# Varying a minibinder against a FluMu N-terminal domain protein

Our target is the Mu-like prophage FluMu N-terminal domain-containing protein from Oceanospirillaceae.

Target sequence: MSKATIIVICAAGTGYRRAGEVFQQGRNEFPADHFNEAQLEQLRSDRRTELLEGEAVKDSEAQGAVDAKRLAELVAHIGQLDKKDAALWKEDGSPKANAYPKGTTAEERDAAWEAFTDELDKA

Starting binder: SPPERAVRDLILELLRRIRKIAREEGLTEEDIREPVERFMRDGAEVMRELARDPSEETVNRLKGENMLNFIRAMRMVRKIVKRKRRERNNQ

A model of the two together, with the target as the first chain:
């Protein structure tokens, strides 16, 4: 049915190194045997990584996971939006749905917007 | 000057939106003190920069900066809203 999979959600920027791996920001999928037990403990204890196994993987899939490459593309897209063009922005400052590429889901928009605004604090 | 007034009025309108949205979410002025203060400090810097160079190019760039400042402030407000929603759900 499903292959055994673990998910590492990386809150740090793409390129974050931990547990013998280099992560992309967001969702990273691995076979269940990819990490040894010491590495899994590093990931469980690191507040910049969240480890999902078993039922939690199914829950995150039901939420419509966004892969890291797609997320980075959407974040870059937001950064290119004309901030002076009122037609692109909601009253609360987030982009309107039609400001995103065609076919972008609500889950993708939410993830990209959160990542974009997190990046503003680093500047 | 008309350009300086236009940029200032945008800052004030965005502040009005911050306060309006916060009230709609049940937040008090005390709840949003930090985001409002940051937004106003950033707005003051925008106005100082504009005073040094009131060119059309600078006005256009600083309108974009106002929007970024607003987005940062609204991010802080949304974090406060999420925290209060979690508090309600845990009661």
């Amino acid at each position: 049915m499903s292959k055994a999979t673990i998910i590492v959600i990386c809150a740090a920027g793409t390129g974050y190194r931990r547990a013998g791996e280099v992560f992309q920001q967001g969702r990273n999928e691995f076979p269940a045997d990819h990490f040894n037990e010491a590495q899994l403990e590093q990931l469980r204890s690191d507040r910049r990584t969240e480890l999902l196994e078993g039922e939690a993987v199914k829950d995150s899939e039901a939420q419509g996971a966004v892969d890291a490459k797609r997320l980075a593309e959407l974040v870059a897209h937001i950064g290119q939006l004309d901030k002076k063009d009122a037609a692109l922005w909601k009253e609360d400052g987030s982009p309107k749905a039609n400001a995103y590429p065609k076919g972008t889901t609500a889950e993708e928009r939410d993830a990209a917007w959160e990542a974009f605004t997190d990046e503003l604090d680093k500047a | 000057s008309p350009p300086e007034r236009a940029v200032r009025d945008l800052i004030l309108e965005l502040l009005r939106r911050i306060r309006k949205i916060a009230r709609e979410e049940g937040l008090t002025e005390e709840d949003i003190r930090e985001p409002v203060e940051r937004f106003m400090r950033d707005g003051a810097e925008v106005m100082r920069e504009l005073a040094r160079d009131p060119s059309e190019e600078t006005v256009n760039r600083l309108k974009g900066e106002n929007m970024l400042n607003f987005i940062r402030a609204m991010r802080m407000v949304r974090k406060i809203v999420k925290r209060k929603r979690r508090e309600r759900n845990n009661q």

Every structure and every verdict on binding here comes from computation, not from experiment.

## 1. M67I

We begin with M67I, on the binder's third helix, and it is strongly disfavored by the calculation. Met67 lies against target Lys83, Trp89 and Gly93, whereas the isoleucine design cannot be placed reliably. Perhaps a shorter, branched side chain cannot follow that surface. The starting binder remains our template, the design we build on.

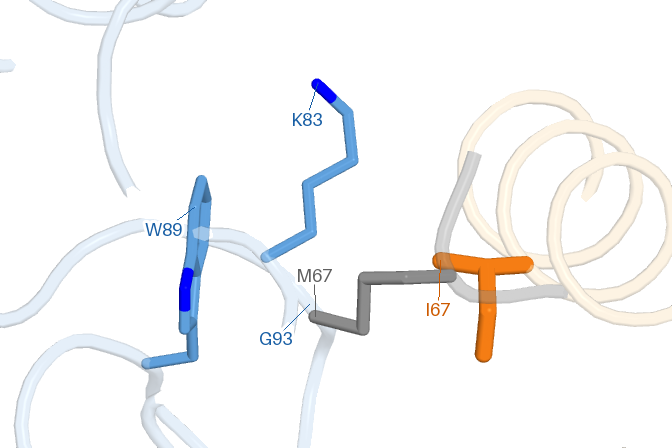
M67I beside target Lys83, Trp89 and Gly93, with the old side chain in gray, the new in orange and the target's residues in blue. These views use one predicted model apiece and draw its polar contacts as dashes; only those that persist from model to model count as bonds in the text.

## 2. G64S

G64S, one turn earlier, is favored. Glycine only grazes target Lys83 and Lys84; serine settles against Lys83, and binder Arg75 gains a salt bridge to target Glu114. A small side chain plausibly fills a gap and steadies the helix. We carry Ser64 forward.

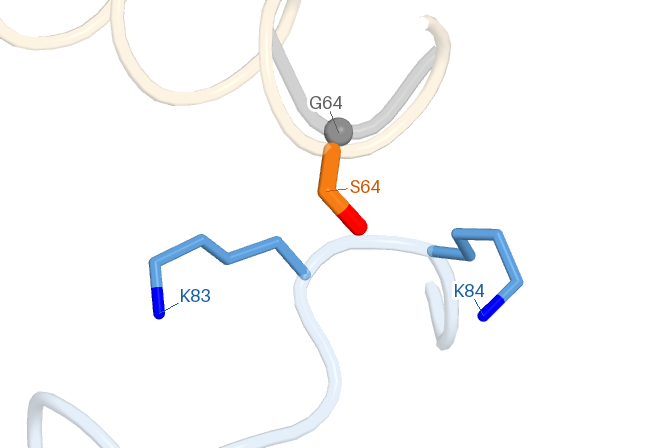
G64S with target Lys83 and Lys84.

## 3. K20L

Over on the first helix, the calculation disfavors K20L. Lys20 forms a salt bridge with target Glu91, while leucine finds no lasting partner. Binder Arg17 picks up a bridge to Glu91, but Ile21 loses touch with that residue, and the exchange apparently falls short. Lys20 stays.

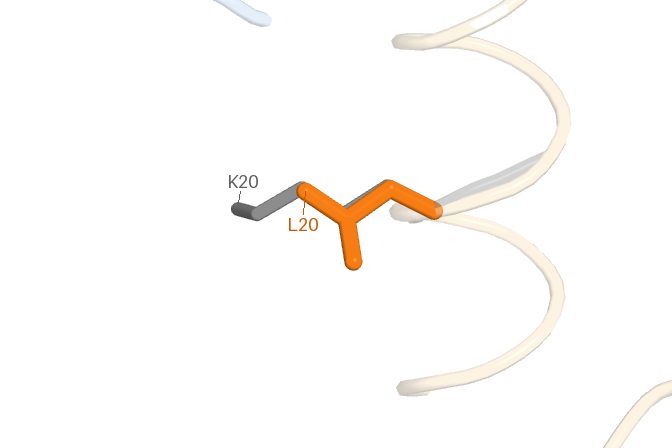
K20L, with the old binder laid onto the new pose and no target residue near enough to draw.

## 4. I71M

Back on the third helix, I71M is favored and enters the template. Isoleucine touches target Gly93, Trp113 and Leu120; methionine keeps the last two and trades Gly93 for Trp89. Its flexible, sulfur-bearing chain may suit the two aromatic rings. Meanwhile, binder Arg78 gains a hydrogen bond to target Thr117, and binder Met67 lets go of Trp89 and Gly93.

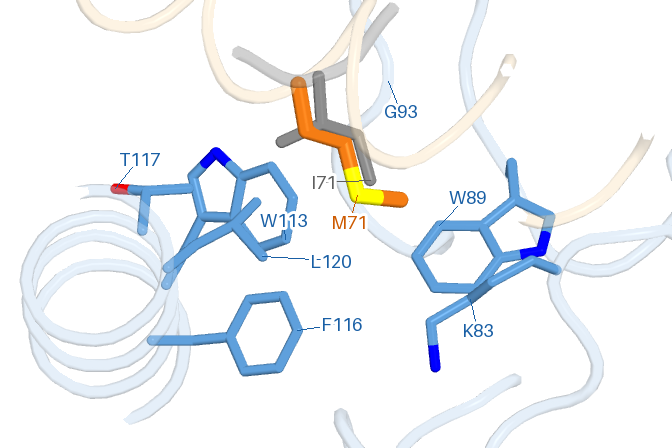
I71M among target residues including Trp89, Gly93, Trp113 and Leu120.

## 5. N60D

The calculation is essentially indifferent to N60D. Like asparagine, this third-helix aspartate rests against target Lys84, and it adds a salt bridge there. Binder Lys82 also pairs with target Glu114. Why no benefit? Possibly such charge pairs barely repay the cost of shedding water. The template stands.

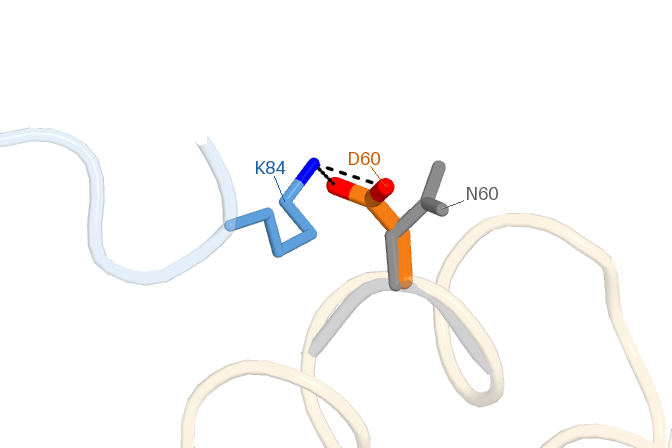
N60D beside target Lys84, with the old binder laid onto the new pose.

## 6. K82R

K82R, farther along that helix, is neither favored nor disfavored. Lysine only brushes target Glu114, and the longer arginine makes a salt bridge to it. That extra contact brings no clear advantage, so we keep the template.

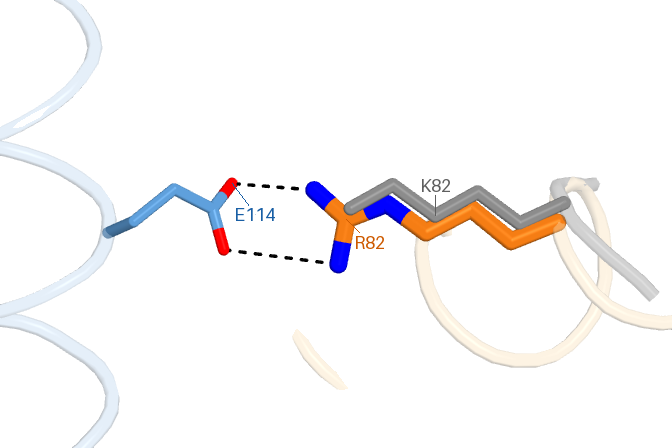
K82R with target Glu114.

## 7. S64E

With S64E, the calculation again shows no real preference. Glutamate leans on target Lys83 as serine does, without forming a salt bridge, and binder Asn60 slips off target Lys84. The position seems to have room for a longer, acidic side chain, but Ser64 stays.

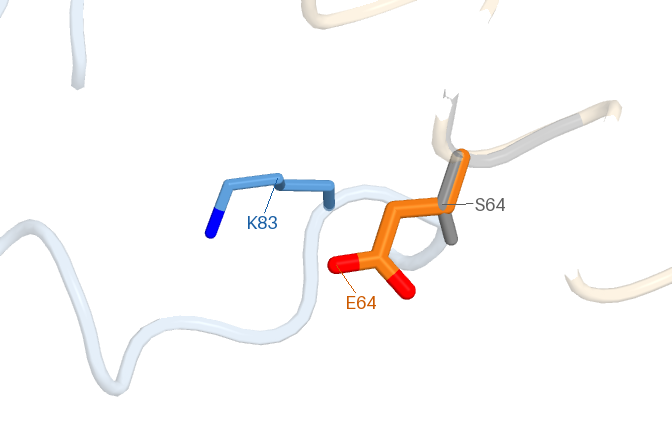
S64E next to target Lys83, with the old binder laid onto the new pose.

## 8. I21H/K63W/S64W

Next comes I21H/K63W/S64W, which is strongly disfavored. In the template, Ile21 meets target Asp92, while binder Lys63 and Ser64 meet target Lys84 and Lys83, respectively. The new design yields no dependable complex. Two adjacent tryptophans could crowd the target's lysine loop, though we cannot separate their effect from the histidine's.

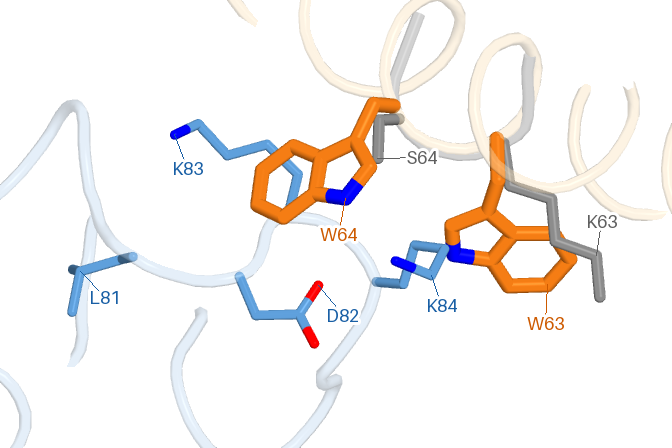
S64W and K63W laid onto the earlier pose, near target Leu81, Asp82, Lys83 and Lys84.

## 9. M71L

M71L is heavily disfavored by the calculation. Met71 reaches target Trp89, Trp113 and Leu120; with leucine, the binder's placement becomes uncertain. Methionine, isoleucine and leucine are all hydrophobic, so shape is the likely distinction. Branching alone is too simple an answer, since isoleucine does support a complex. Where the branch falls may matter.

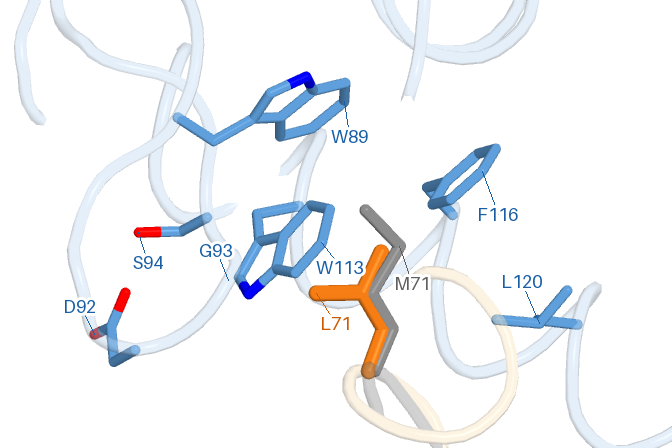
M71L laid onto the earlier pose, with target residues including Trp89, Trp113, Phe116 and Leu120.

## 10. R17K/K63T/R72P

Now take R17K/K63T/R72P, disfavored by a wide margin. The original residues touch target Glu91, Lys84 and Leu120, respectively, and no trustworthy arrangement emerges once they are replaced. Proline is a natural suspect, because it would interrupt the third helix's backbone hydrogen bonds, but this design does not isolate it.

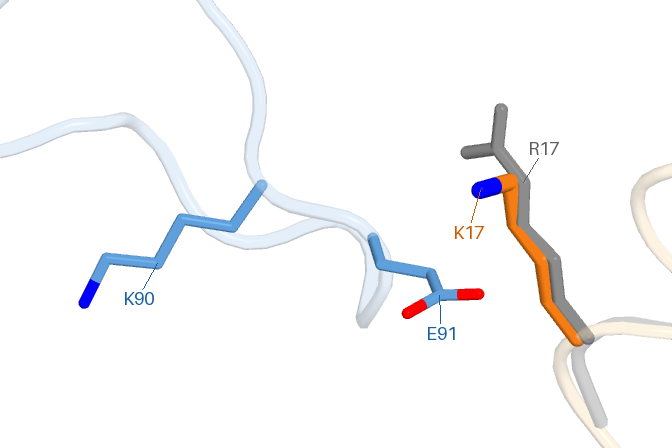
R17K laid onto the earlier pose, beside target Lys90 and Glu91.

## 11. I21F/D31E/M71I

The calculation strongly disfavors I21F/D31E/M71I, one change on each helix. Phe21 loses isoleucine's contact with target Asp92, and position 31 has no steady partner before or after. Ile71 keeps target Trp113 and Leu120 but gives up Trp89, which binder Met67 regains along with target Gly93.

Binder Arg78 also loses its links to target Glu114 and Thr117, although binder Arg75 gains a hydrogen bond to that threonine. Design 4 suggests that returning to isoleucine explains part of the drop; the rest we cannot assign.

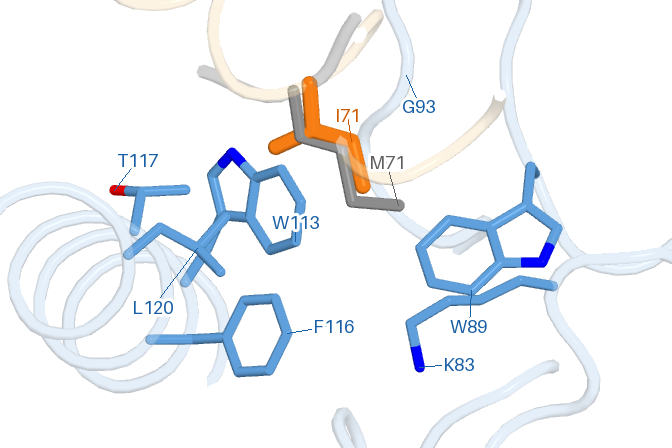
M71I among target residues including Trp89, Trp113, Thr117 and Leu120.

## 12. R17Y

On the first helix, R17Y is sharply disfavored. Arg17 lies against target Glu91, and the tyrosine design has no convincing docked position. A flexible, positive side chain presumably suits this acidic loop better than a neutral ring.

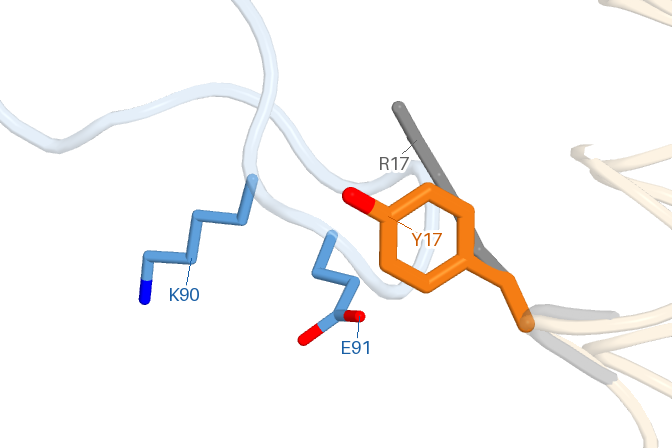
R17Y laid onto the earlier pose, near target Lys90 and Glu91.

## 13. S64Y

S64Y is also strongly disfavored. Serine tucks against target Lys83, but with tyrosine we get no reliable complex to inspect. Since glutamate is tolerated here, the trouble is probably the ring's rigid bulk more than length alone.

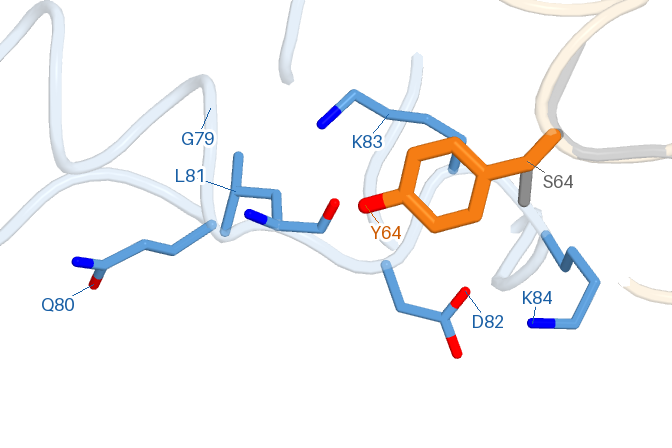
S64Y laid onto the earlier pose, alongside target Gly79 through Lys84.

## 14. M67E

We turn to M67E, and the calculation disfavors it heavily. In this template, Met67 rests on target Lys83. Glutamate might seem a good partner for lysine, yet the binder no longer docks convincingly. Together with M67I, this suggests a need for a side chain that is both unbranched and nonpolar.

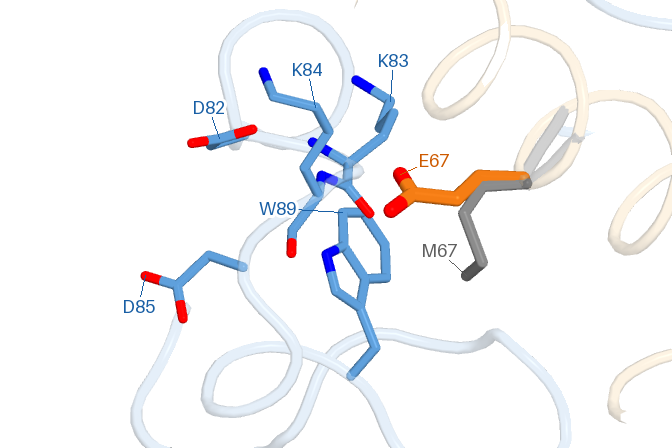
M67E laid onto the earlier pose, with target residues including Lys83, Lys84 and Trp89.

## 15. S64K

S64K is disfavored by a large margin. Serine's contact with target Lys83 disappears, and the new lysine only skims target Lys84. Binder Asn60, Lys63 and Met67 lose their contacts with that pair too, although binder Lys82 gains a bridge to target Glu114. Charge repulsion is a reasonable reading, given that glutamate is accepted here.

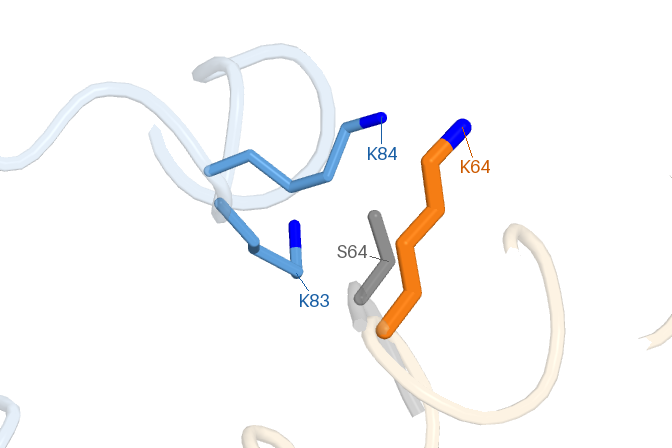
S64K with target Lys83 and Lys84.

## 16. N60D/K63L/K82R

The combination N60D/K63L/K82R is favored by the calculation, and all three changes join the template. Asp60 adds a salt bridge to target Lys84, Leu63 keeps lysine's contact with that same residue, and Arg82 turns a glancing contact with target Glu114 into a salt bridge.

Recall that N60D and K82R each make little difference alone. Leucine may relieve repulsion while covering the hydrocarbon stem of target Lys84. But we never see K63L by itself, so the gain could depend on the combination.

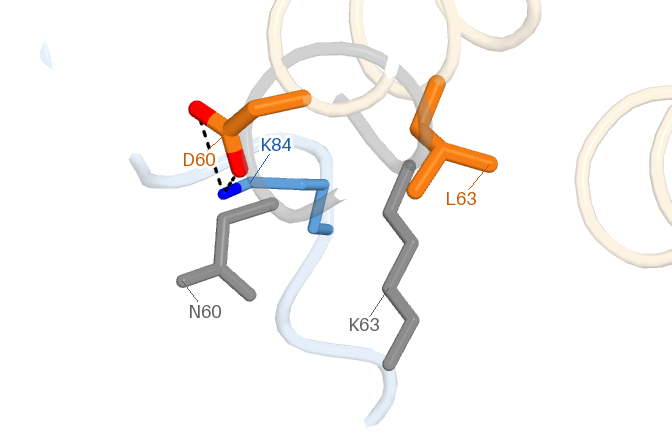
N60D and K63L around target Lys84.

## 17. R75Y

The calculation favors R75Y, on the third helix, and we carry it forward. Both side chains lie against target Thr117, Asp118 and Asp121, but tyrosine exchanges the salt bridges to both aspartates for a hydrogen bond to Asp118. Binder Lys79 now bridges to Asp121 and binder Arg72 touches it, while binder Met71 loses target Leu120. The ring may cover this helix well while a neighbor takes over the charge pairing.

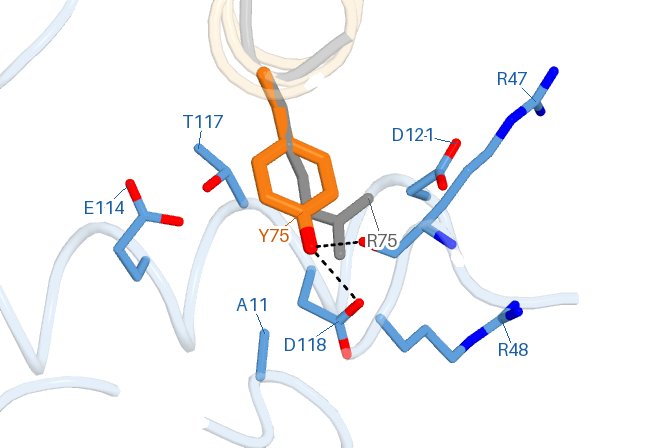
R75Y near target residues including Thr117, Asp118 and Asp121, with the old binder laid onto the new pose.

## 18. L68A/R72K/K79R

L68A/R72K/K79R, all on the third helix, is strongly disfavored. In the template, Leu68 nestles against target Lys83, Phe116 and Leu120. Binder Arg72 touches Leu120 and Asp121 and hydrogen-bonds to the Leu120 backbone, and binder Lys79 pairs with Asp121. The changed binder cannot be placed with confidence. Losing leucine's hydrophobic bulk is a plausible cause, but either of the other changes could contribute.

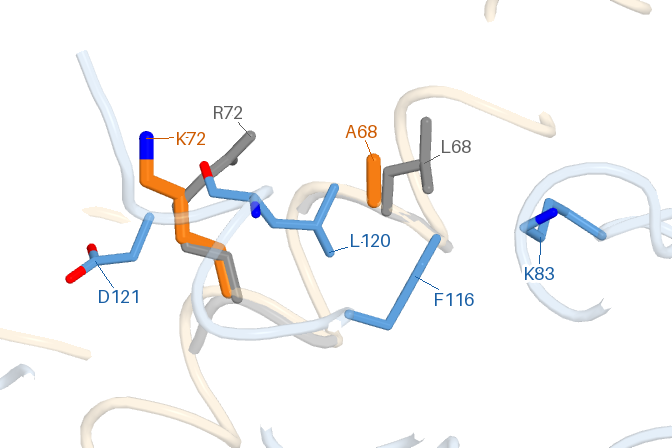
R72K and L68A laid onto the earlier pose, with target Lys83, Phe116, Leu120 and Asp121.

## What this target wants from a binder

Design 17 is the best overall. It carries N60D/K63L/G64S/I71M/R75Y/K82R, has a confidently predicted interface and is strongly favored over the start.

Final binder: SPPERAVRDLILELLRRIRKIAREEGLTEEDIREPVERFMRDGAEVMRELARDPSEETVDRLLSENMLNFMRAMYMVRKIVRRKRRERNNQ

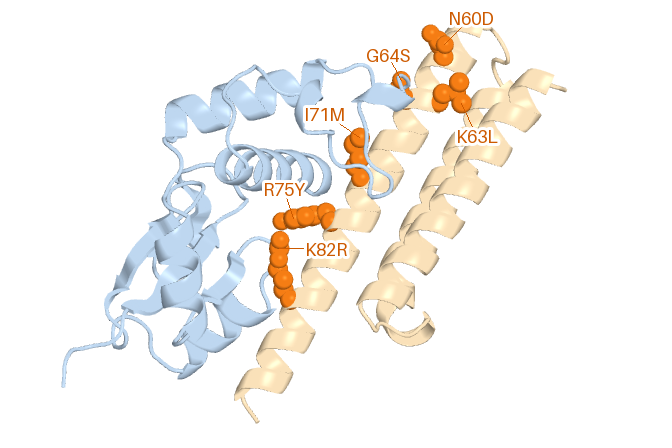
The whole final complex, with the target pale blue, the binder pale orange and the side chains that differ from the start as orange spheres.

So what do the predictions favor? The binder's third helix carries most of the interface, around a nonpolar center. Met71 meets target Trp89 and Trp113, Met67 meets target Lys83, and Leu68, never changed alone, covers target Phe116 and Leu120. Methionine is preferred to every alternative tried at 67 and 71.

Facing target Lys83 and Lys84, the predictions favor serine or glutamate at binder position 64, with Asp60 and Leu63 as part of a set that includes Arg82. Facing the loop around target Glu91, they favor keeping the binder's positive Arg17 and Lys20. Along the target's acidic helix, they favor tyrosine at 75, in a design where binder Arg78 and Arg82 pair with Glu114 and binder Lys79 pairs with Asp121.

They argue against lysine or a bulky ring at 64, isoleucine or glutamate at 67, leucine at 71 and, less certainly, proline within the third helix. And an added salt bridge does not by itself ensure better predicted binding.